# Side-chain swaps in a minibinder for steroid delta-isomerase

The starting design is an 88-residue minibinder that rests its fourth helix against steroid delta-isomerase from Paenibacillus. All structures and binding changes described here are computed, not measured in the laboratory.

Target sequence: MPQEQVIKAAMQQYIDRFNMDNAEQLLSMFAENATVEDPVGKTPLSGKAAIEAFYRQVMNGNTRIKLDGPIRGSHGDSGAMCLSIETKTEEKHLLIHVIEVMTFNELGQIASMKAYWGPSDME

Starting binder: MTTYEKIEKKVNNYKEMIKASGFEGAFPLLDMILEVVKTEKDPAEVLRKNRDKYIDEFLEFFPLISVFEMLNFHELLGDIIQLLKAAQ

Modelled complex:
Amino acid sequence: MPQEQVIKAAMQQYIDRFNMDNAEQLLSMFAENATVEDPVGKTPLSGKAAIEAFYRQVMNGNTRIKLDGPIRGSHGDSGAMCLSIETKTEEKHLLIHVIEVMTFNELGQIASMKAYWGPSDME
Amino acid sequence: MTTYEKIEKKVNNYKEMIKASGFEGAFPLLDMILEVVKTEKDPAEVLRKNRDKYIDEFLEFFPLISVFEMLNFHELLGDIIQLLKAAQ
């Protein structure tokens, strides 16, 4: 079970790697059998191949993830964070408020990620 | 490429992204946006005025769209409007 500080550091590194548009380094963080559920309620993406295909399609350098306060740890293998995820066009800026909860395996890799947001969380 | 051809390419790229996620049911909305571009006297203004409506319609048809796919749709609309404005 990874230590709480390792989990918090990994969650910050996820944000940093996404924002640098570095898909290879971002995707190296996921376990082979990881899942991504975004939004919560969707059939999760399952397995690194599916997650890799998804992130490589959606990462374009114009989407930014901002941390909205300290990353929260747990007494186990999990962490949670409040995020503002945004893109900007010349005409209008869209921002989505998201809570992401991640779990980690014994190797410190992302085992699961769940993104909580709904239509009222857009501005 | 013509302005329309540039716009059609961007829409087709977005279609391929959402098709991979199983959301090809949105293709009619994307095709309607292309029709606005092709047929309206001032398509940039029509798209700008209706941007929030298109976002709401997109979510109505795709309540399970990912955060990044939603942001990419918003960016697509902005890119289309910018291309139309640059062409006059």

From binder helix 4, F68 reaches into a largely hydrophobic pocket that includes target F18, F54, Y55 and V58, while binder V67, M70 and L71 lie against the strands around target I96. Farther along, the helix meets more polar target residues, including N60, N62, E91 and K92. Binder helices 1 and 3 add flanking contacts. Each mutant is made from the current lead, initially this design, and compared with it.

## F23Y, R51W and I65Y

Of the current lead and the mutant with F23Y, R51W and I65Y, the better predicted binder is the lead, by far. In the binder's loops, Y23 turns a glancing contact with target K42 into a hydrogen bond, and Y65 stays as peripheral as the isoleucine. On helix 3, W51 keeps arginine's contact with target K92 and adds E91. However, binder L59 loses target P119, and binder F68 loses target I65. These losses may outweigh the gains, though no single swap can be blamed.

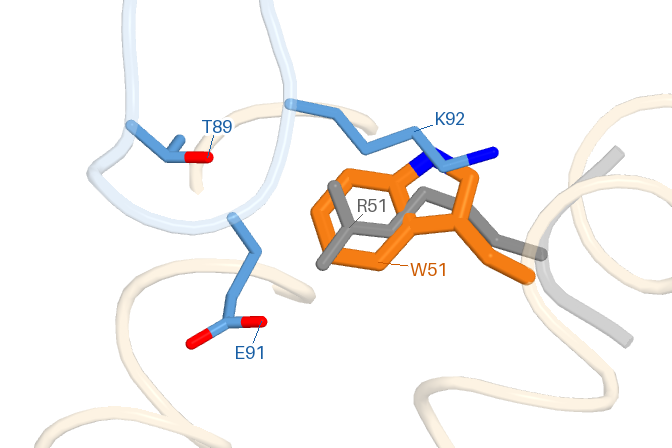
Binder R51W near target T89, E91 and K92, with the old side chain gray, the new one orange and target residues blue. These views use one predicted model apiece and draw its polar contacts as dashes; only those that persist from model to model count as bonds in the text.

## L64N and H74E

Predicted affinity with L64N and H74E is severely compromised. Binder loop residue 64 keeps target K42 but leaves G41. On helix 4, H74 lies against target K92, H93 and L94; glutamate gives up K92 while hydrogen-bonding to T87 and the L94 backbone. Binder F68, E69 and N72 also lose contacts with target Y55, F54 and V58, respectively, suggesting a poorer fit around the pocket.

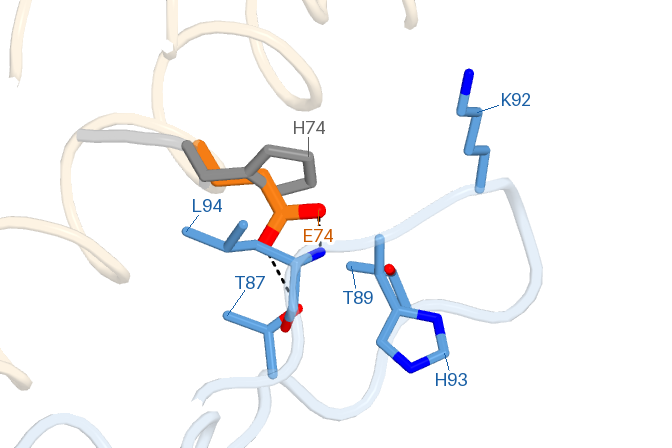
Binder H74E with target T87, K92, H93 and L94.

## S21I and N72Y

Per the model, binding after S21I and N72Y moves sharply downward. In the lead, S21 on binder helix 1 grazes target F54, and N72 on helix 4 hydrogen-bonds to the backbone of target V58. The mutant cannot be placed reliably. Losing that bond or adding bulk could be responsible.

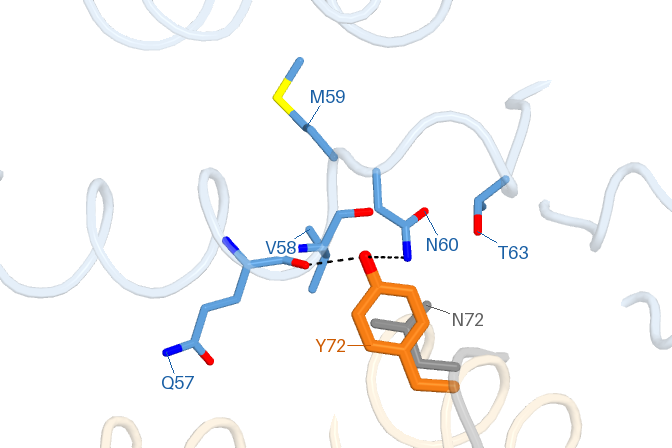
Binder N72Y near target Q57, V58 and N60.

## V67F

Consider V67F, which greatly lowers the computed affinity. At the start of binder helix 4, valine fits among target D38, I85, I96 and W117, and its backbone hydrogen-bonds to D38. Phenylalanine yields no dependable bound arrangement. Both side chains are hydrophobic, so the likely problem is a ring too large for the space.

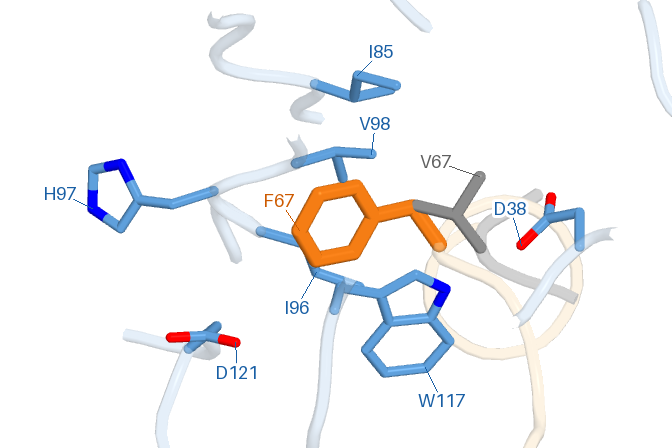
Binder V67F laid onto the earlier design's pose, among target D38, I85, I96 and W117.

## H74N

According to the prediction, the H74N mutant binds better than the current lead. Where histidine rests against target K92, H93 and L94, asparagine keeps L94 and hydrogen-bonds to the K92 backbone. I55 on binder helix 3 also gains contact with target K92 and M122. The new bond and the closer seating of helix 3 plausibly account for the gain, and H74N is carried forward.

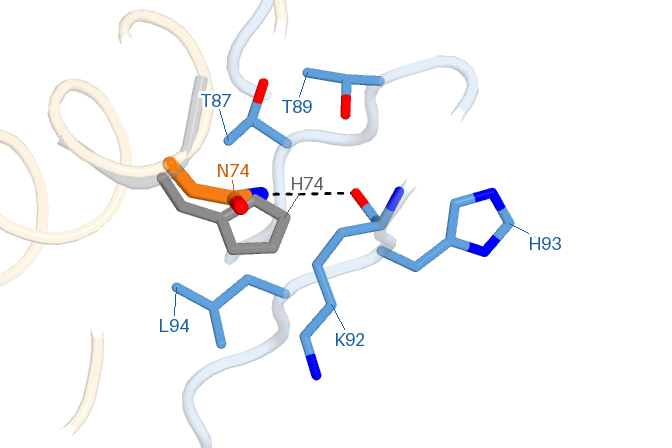
Binder H74N beside target K92, H93 and L94.

## I55Q

Once I55Q is introduced, the design is expected to become a much weaker binder. Isoleucine on binder helix 3 lies against target K92 and M122, whereas glutamine only brushes L94. Binder L59 also loses target W117, and binder F68 loses target I65. Methionine and the hydrocarbon stem of lysine offer a nonpolar surface that probably suits an amide poorly.

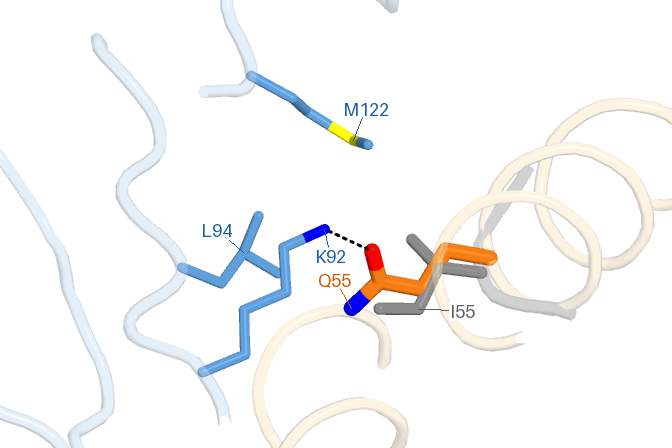
Binder I55Q with target K92, L94 and M122.

## E69F

Between the current lead and the E69F mutant, the prediction strongly favors the lead. There, E69 on binder helix 4 touches target F54 and forms a salt bridge with target K42. Phenylalanine cannot supply that charge pairing and may crowd the site, but the mutant's placement is too uncertain to tell.

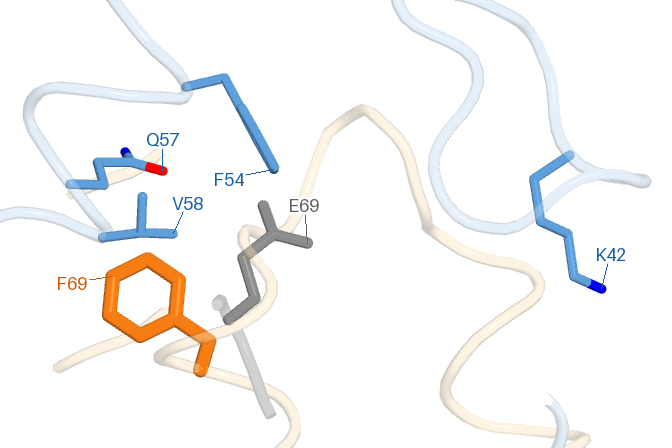
Binder E69F near target K42, F54, Q57 and V58.

## R48H, N74L and Q82H

With R48H, N74L and Q82H, modelled affinity is heavily compromised. Binder residue 48, on helix 3, loses its faint contact with target E91, while residue 82, on helix 4, settles more fully against target E90. Binder L74 still touches target L94, but its side chain cannot bond to the K92 backbone.

Target K92 also loses its salt bridge with binder D52 and lies near the like charge of binder R51, which no longer bonds to target T89. This disturbed polar network is a plausible cost of the combined swaps.

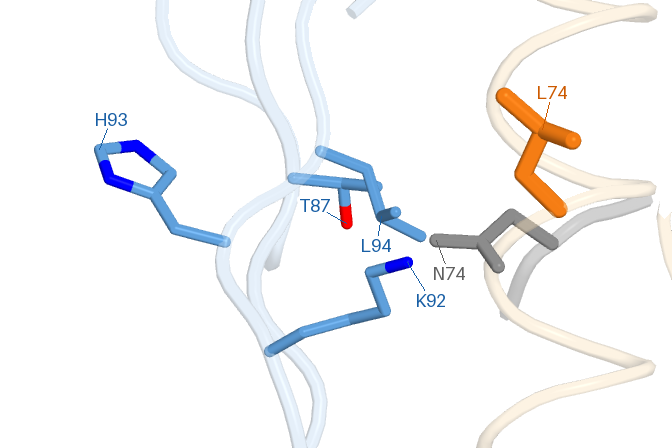
Binder N74L with target T87, K92, H93 and L94.

## L59F, F68Y and N72D

After L59F, F68Y and N72D, computed binding drops steeply. In the lead, L59 on binder helix 3 meets target W117, P119 and M122, binder F68 fills the pocket, and binder N72 bonds to the target V58 backbone. No trustworthy complex emerges for the mutant. Extra bulk at 59, a buried hydroxyl at 68 and the loss of a hydrogen-bond donor at 72 are all possible causes.

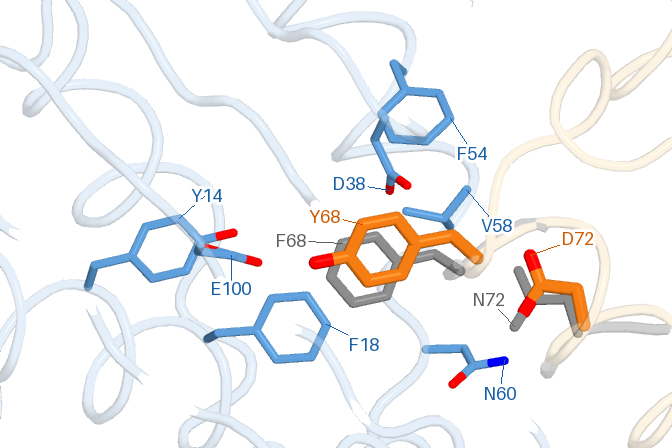
Binder F68Y and N72D laid onto the earlier design's pose, near target Y14, F18, F54, V58 and N60.

## L64D and N72F

Taken together, L64D and N72F lower the predicted affinity substantially. Binder D64 touches target K42, as leucine does, without forming a salt bridge. Binder F72 trades the backbone hydrogen bond for packing against target V58 and N60. Meanwhile binder M17 loses target V58, and binder I55 loses target K92 and M122, which suggests that both flanking helices sit less well.

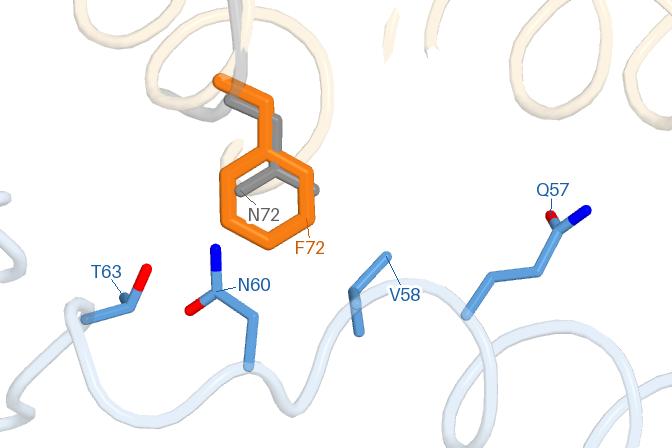
Binder N72F beside target Q57, V58, N60 and T63.

## G78H

The G78H mutant is predicted to bind worse than the current lead. Glycine on binder helix 4 scarcely reaches target T89, while histidine contacts both T89 and K92. Binder R51 loses its hydrogen bond to target T89, and binder I55 and F68 lose target K92 and Y55, respectively. The added ring may compete with existing contacts for the same surface.

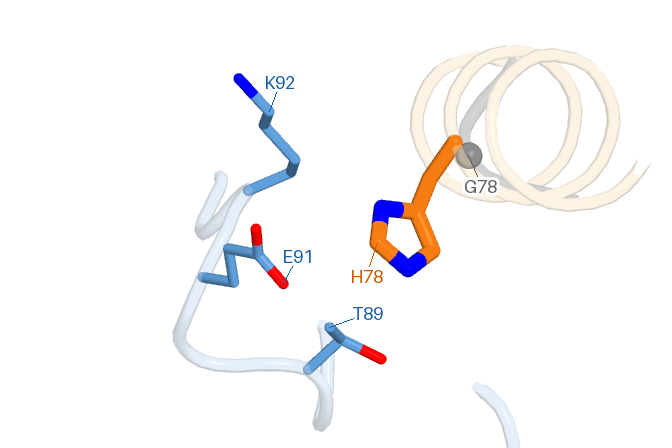
Binder G78H with target T89, E91 and K92.

## K85R

With K85R in place, the modelled binder is neither appreciably tighter nor weaker. Near the end of binder helix 4, either side chain forms a salt bridge with target E91, so the two positive groups appear interchangeable here. The lead keeps its lysine.

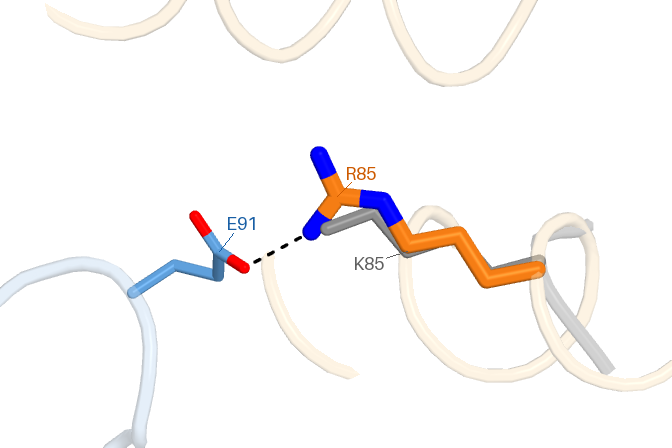
Binder K85R and target E91.

## E75N and I81M

Of the current lead and the mutant carrying E75N and I81M, the lead is the better predicted binder. On binder helix 4, E75 hydrogen-bonds to target N60 and N62, whereas the shorter asparagine rests on T87 instead. Binder residue 81 loses its marginal contact with target E91. The bond from binder R51 to target T89 also goes, as does the contact of binder F68 with target Y55. Leaving the target's N62 loop may contribute, but neither swap is tested alone.

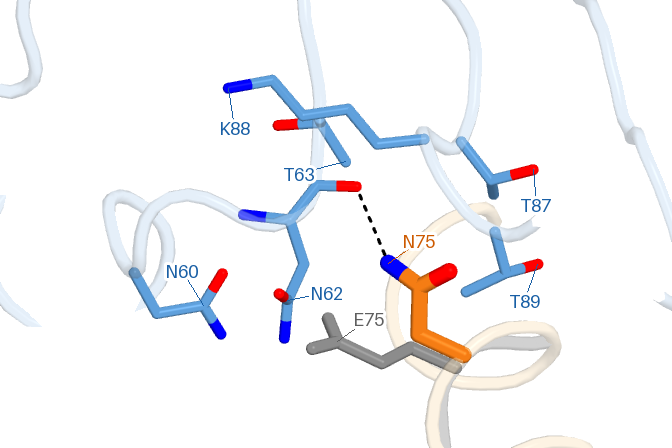
Binder E75N near target N60, N62 and T87.

## R51Q and E75L

Predicted affinity with R51Q and E75L is improved. Binder Q51 stays against target K92 but lacks arginine's hydrogen bond to T89. Binder L75 stays against target N62 without glutamate's bonds to N60 and N62. In exchange, binder L71 gains a backbone hydrogen bond to target T87, and binder Q82 bonds to target E91. Leucine may cover this surface at a lower cost in shed water than glutamate, although the two swaps' effects cannot be separated. Both enter the lead.

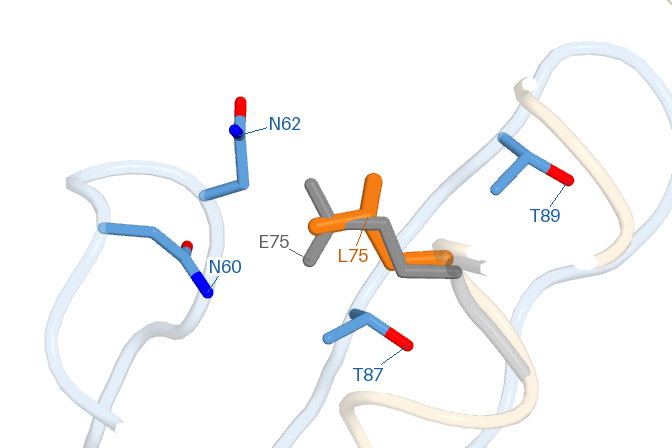
Binder E75L with target N60, N62, T87 and T89.

## F68L and N74Q

In the model, F68L and N74Q send binding far downward. The lead has binder F68 in the pocket and binder N74 bonded to target T87 and the K92 backbone; the mutant has no reliable docking position. Leucine may underfill the pocket, and the longer glutamine may misplace its amide.

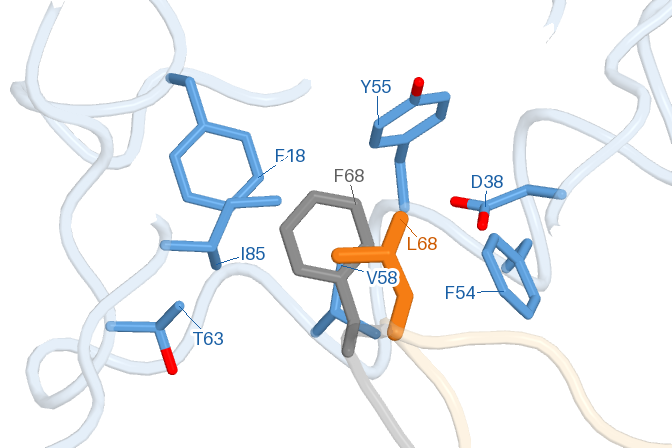
Binder F68L among target F18, F54, Y55, V58 and I85.

## D52W and M70T

Consider D52W with M70T: expected affinity is much lower than the lead's. On binder helix 3, tryptophan replaces the salt bridge to target K92 with packing against L94, M122 and E123. On helix 4, the shorter threonine keeps target I96 but loses M122. Despite some new contacts elsewhere, binder R48, I55 and L59 lose target E91, K92 and W117, respectively, suggesting that helix 3 is unseated.

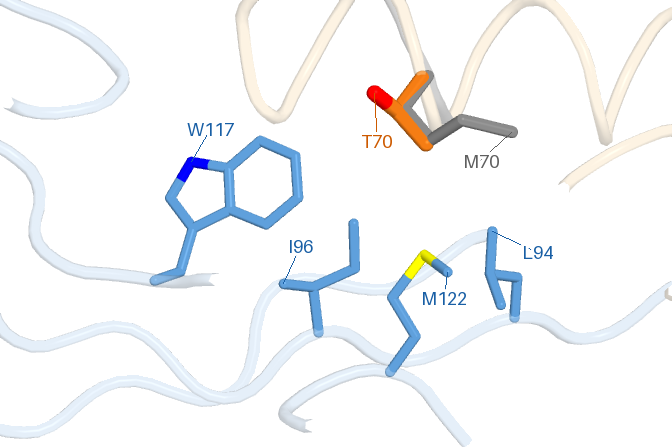
Binder M70T near target L94, I96, W117 and M122.

## Q51I, L64G and N74H

According to the prediction, the mutant with Q51I, L64G and N74H binds better than the current lead. Binder I51 and G64 only skim target K92 and K42, which their predecessors contact more fully. The restored H74 keeps asparagine's bonds to target T87 and the K92 backbone, adds one to T89, and extends its packing across T87, K88 and T89. Binder L75 gains target T87, and binder K85 shifts its salt bridge from target E91 to E90.

Histidine now makes bonds that it lacks in the starting design, so its value probably depends on its neighbors. That would reconcile this result with H74N, though the gain belongs to the three swaps jointly. All are kept.

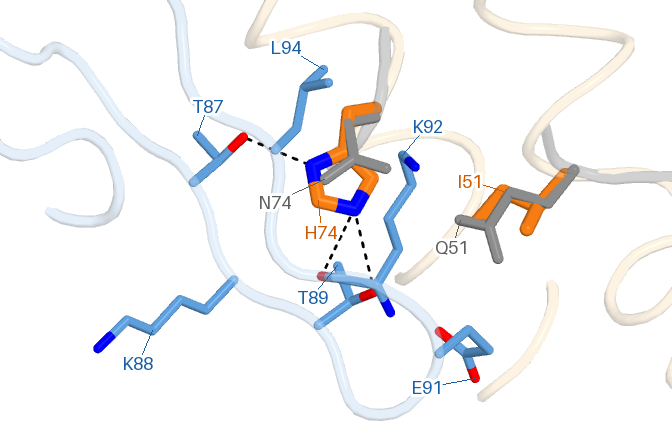
Binder N74H and Q51I with target T87, K88, T89, E91, K92 and L94.

## F68I, L71F and Q82D

Once F68I, L71F and Q82D are introduced, the design becomes a far weaker binder in the model. In the lead, binder F68 occupies the pocket, binder L71 lies across target I85, E86, T87, L94 and I96, and binder Q82 just reaches target E90. The mutant's position is unresolved. An underfilled pocket, crowding on the strands or repulsion from target E90 could each contribute.

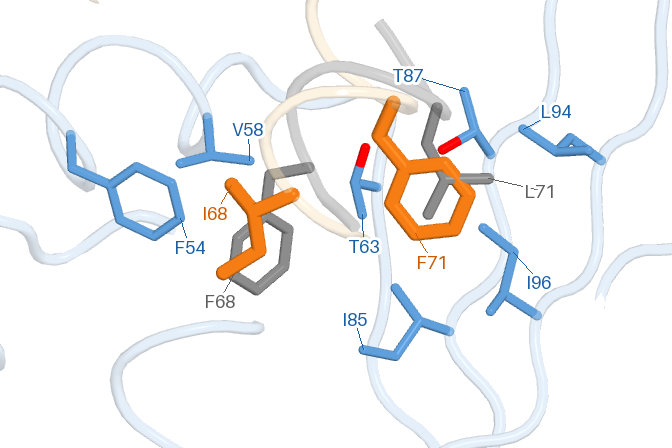
Binder F68I and L71F among target F54, V58, I85, T87, L94 and I96.

## The final design and what the target asks of a binder

The best design overall is the lead produced by Q51I, L64G and N74H. It differs from the start by R51I, L64G and E75L, has a confidently modelled interface, and is predicted to bind far better.

Final binder: MTTYEKIEKKVNNYKEMIKASGFEGAFPLLDMILEVVKTEKDPAEVLRKNIDKYIDEFLEFFPGISVFEMLNFHLLLGDIIQLLKAAQ

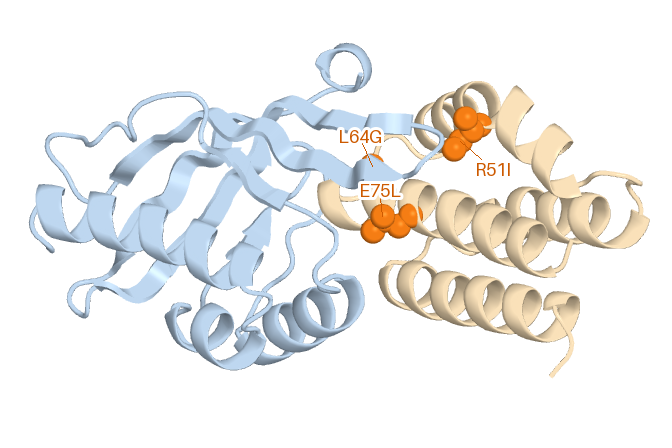
The final complex, with the target pale blue, the binder pale orange and the side chains that differ from the start shown as orange spheres.

The predictions favor a closely fitted hydrophobic core on binder helix 4: a small V67 beside target D38 and W117, F68 in the aromatic pocket, and M70 and L71 on the strands. Binder helix 3 supports it with nonpolar I55 and L59 near target M122, and with D52 paired to target K92. Single swaps support V67 and I55, while the other preferences rest on contacts and combined swaps.

Around this core, the predictions favor binder E69 near target K42 and F54, binder N72 at the target V58 backbone, and a neutral hydrogen-bonding residue at binder 74, asparagine or histidine according to context. The best combination also has uncharged residues at binder 51 and 75 and glycine at 64. Lysine or arginine at binder 85 can pair with the target's acidic loop.

The swaps to avoid are rings at binder 67, 69 or 78 and a polar amide at 55. Every mutant that replaces binder F68 or N72 also fares much worse. Added contacts alone are a poor guide, since several mutants gain them while losing established ones, and their predicted binding falls.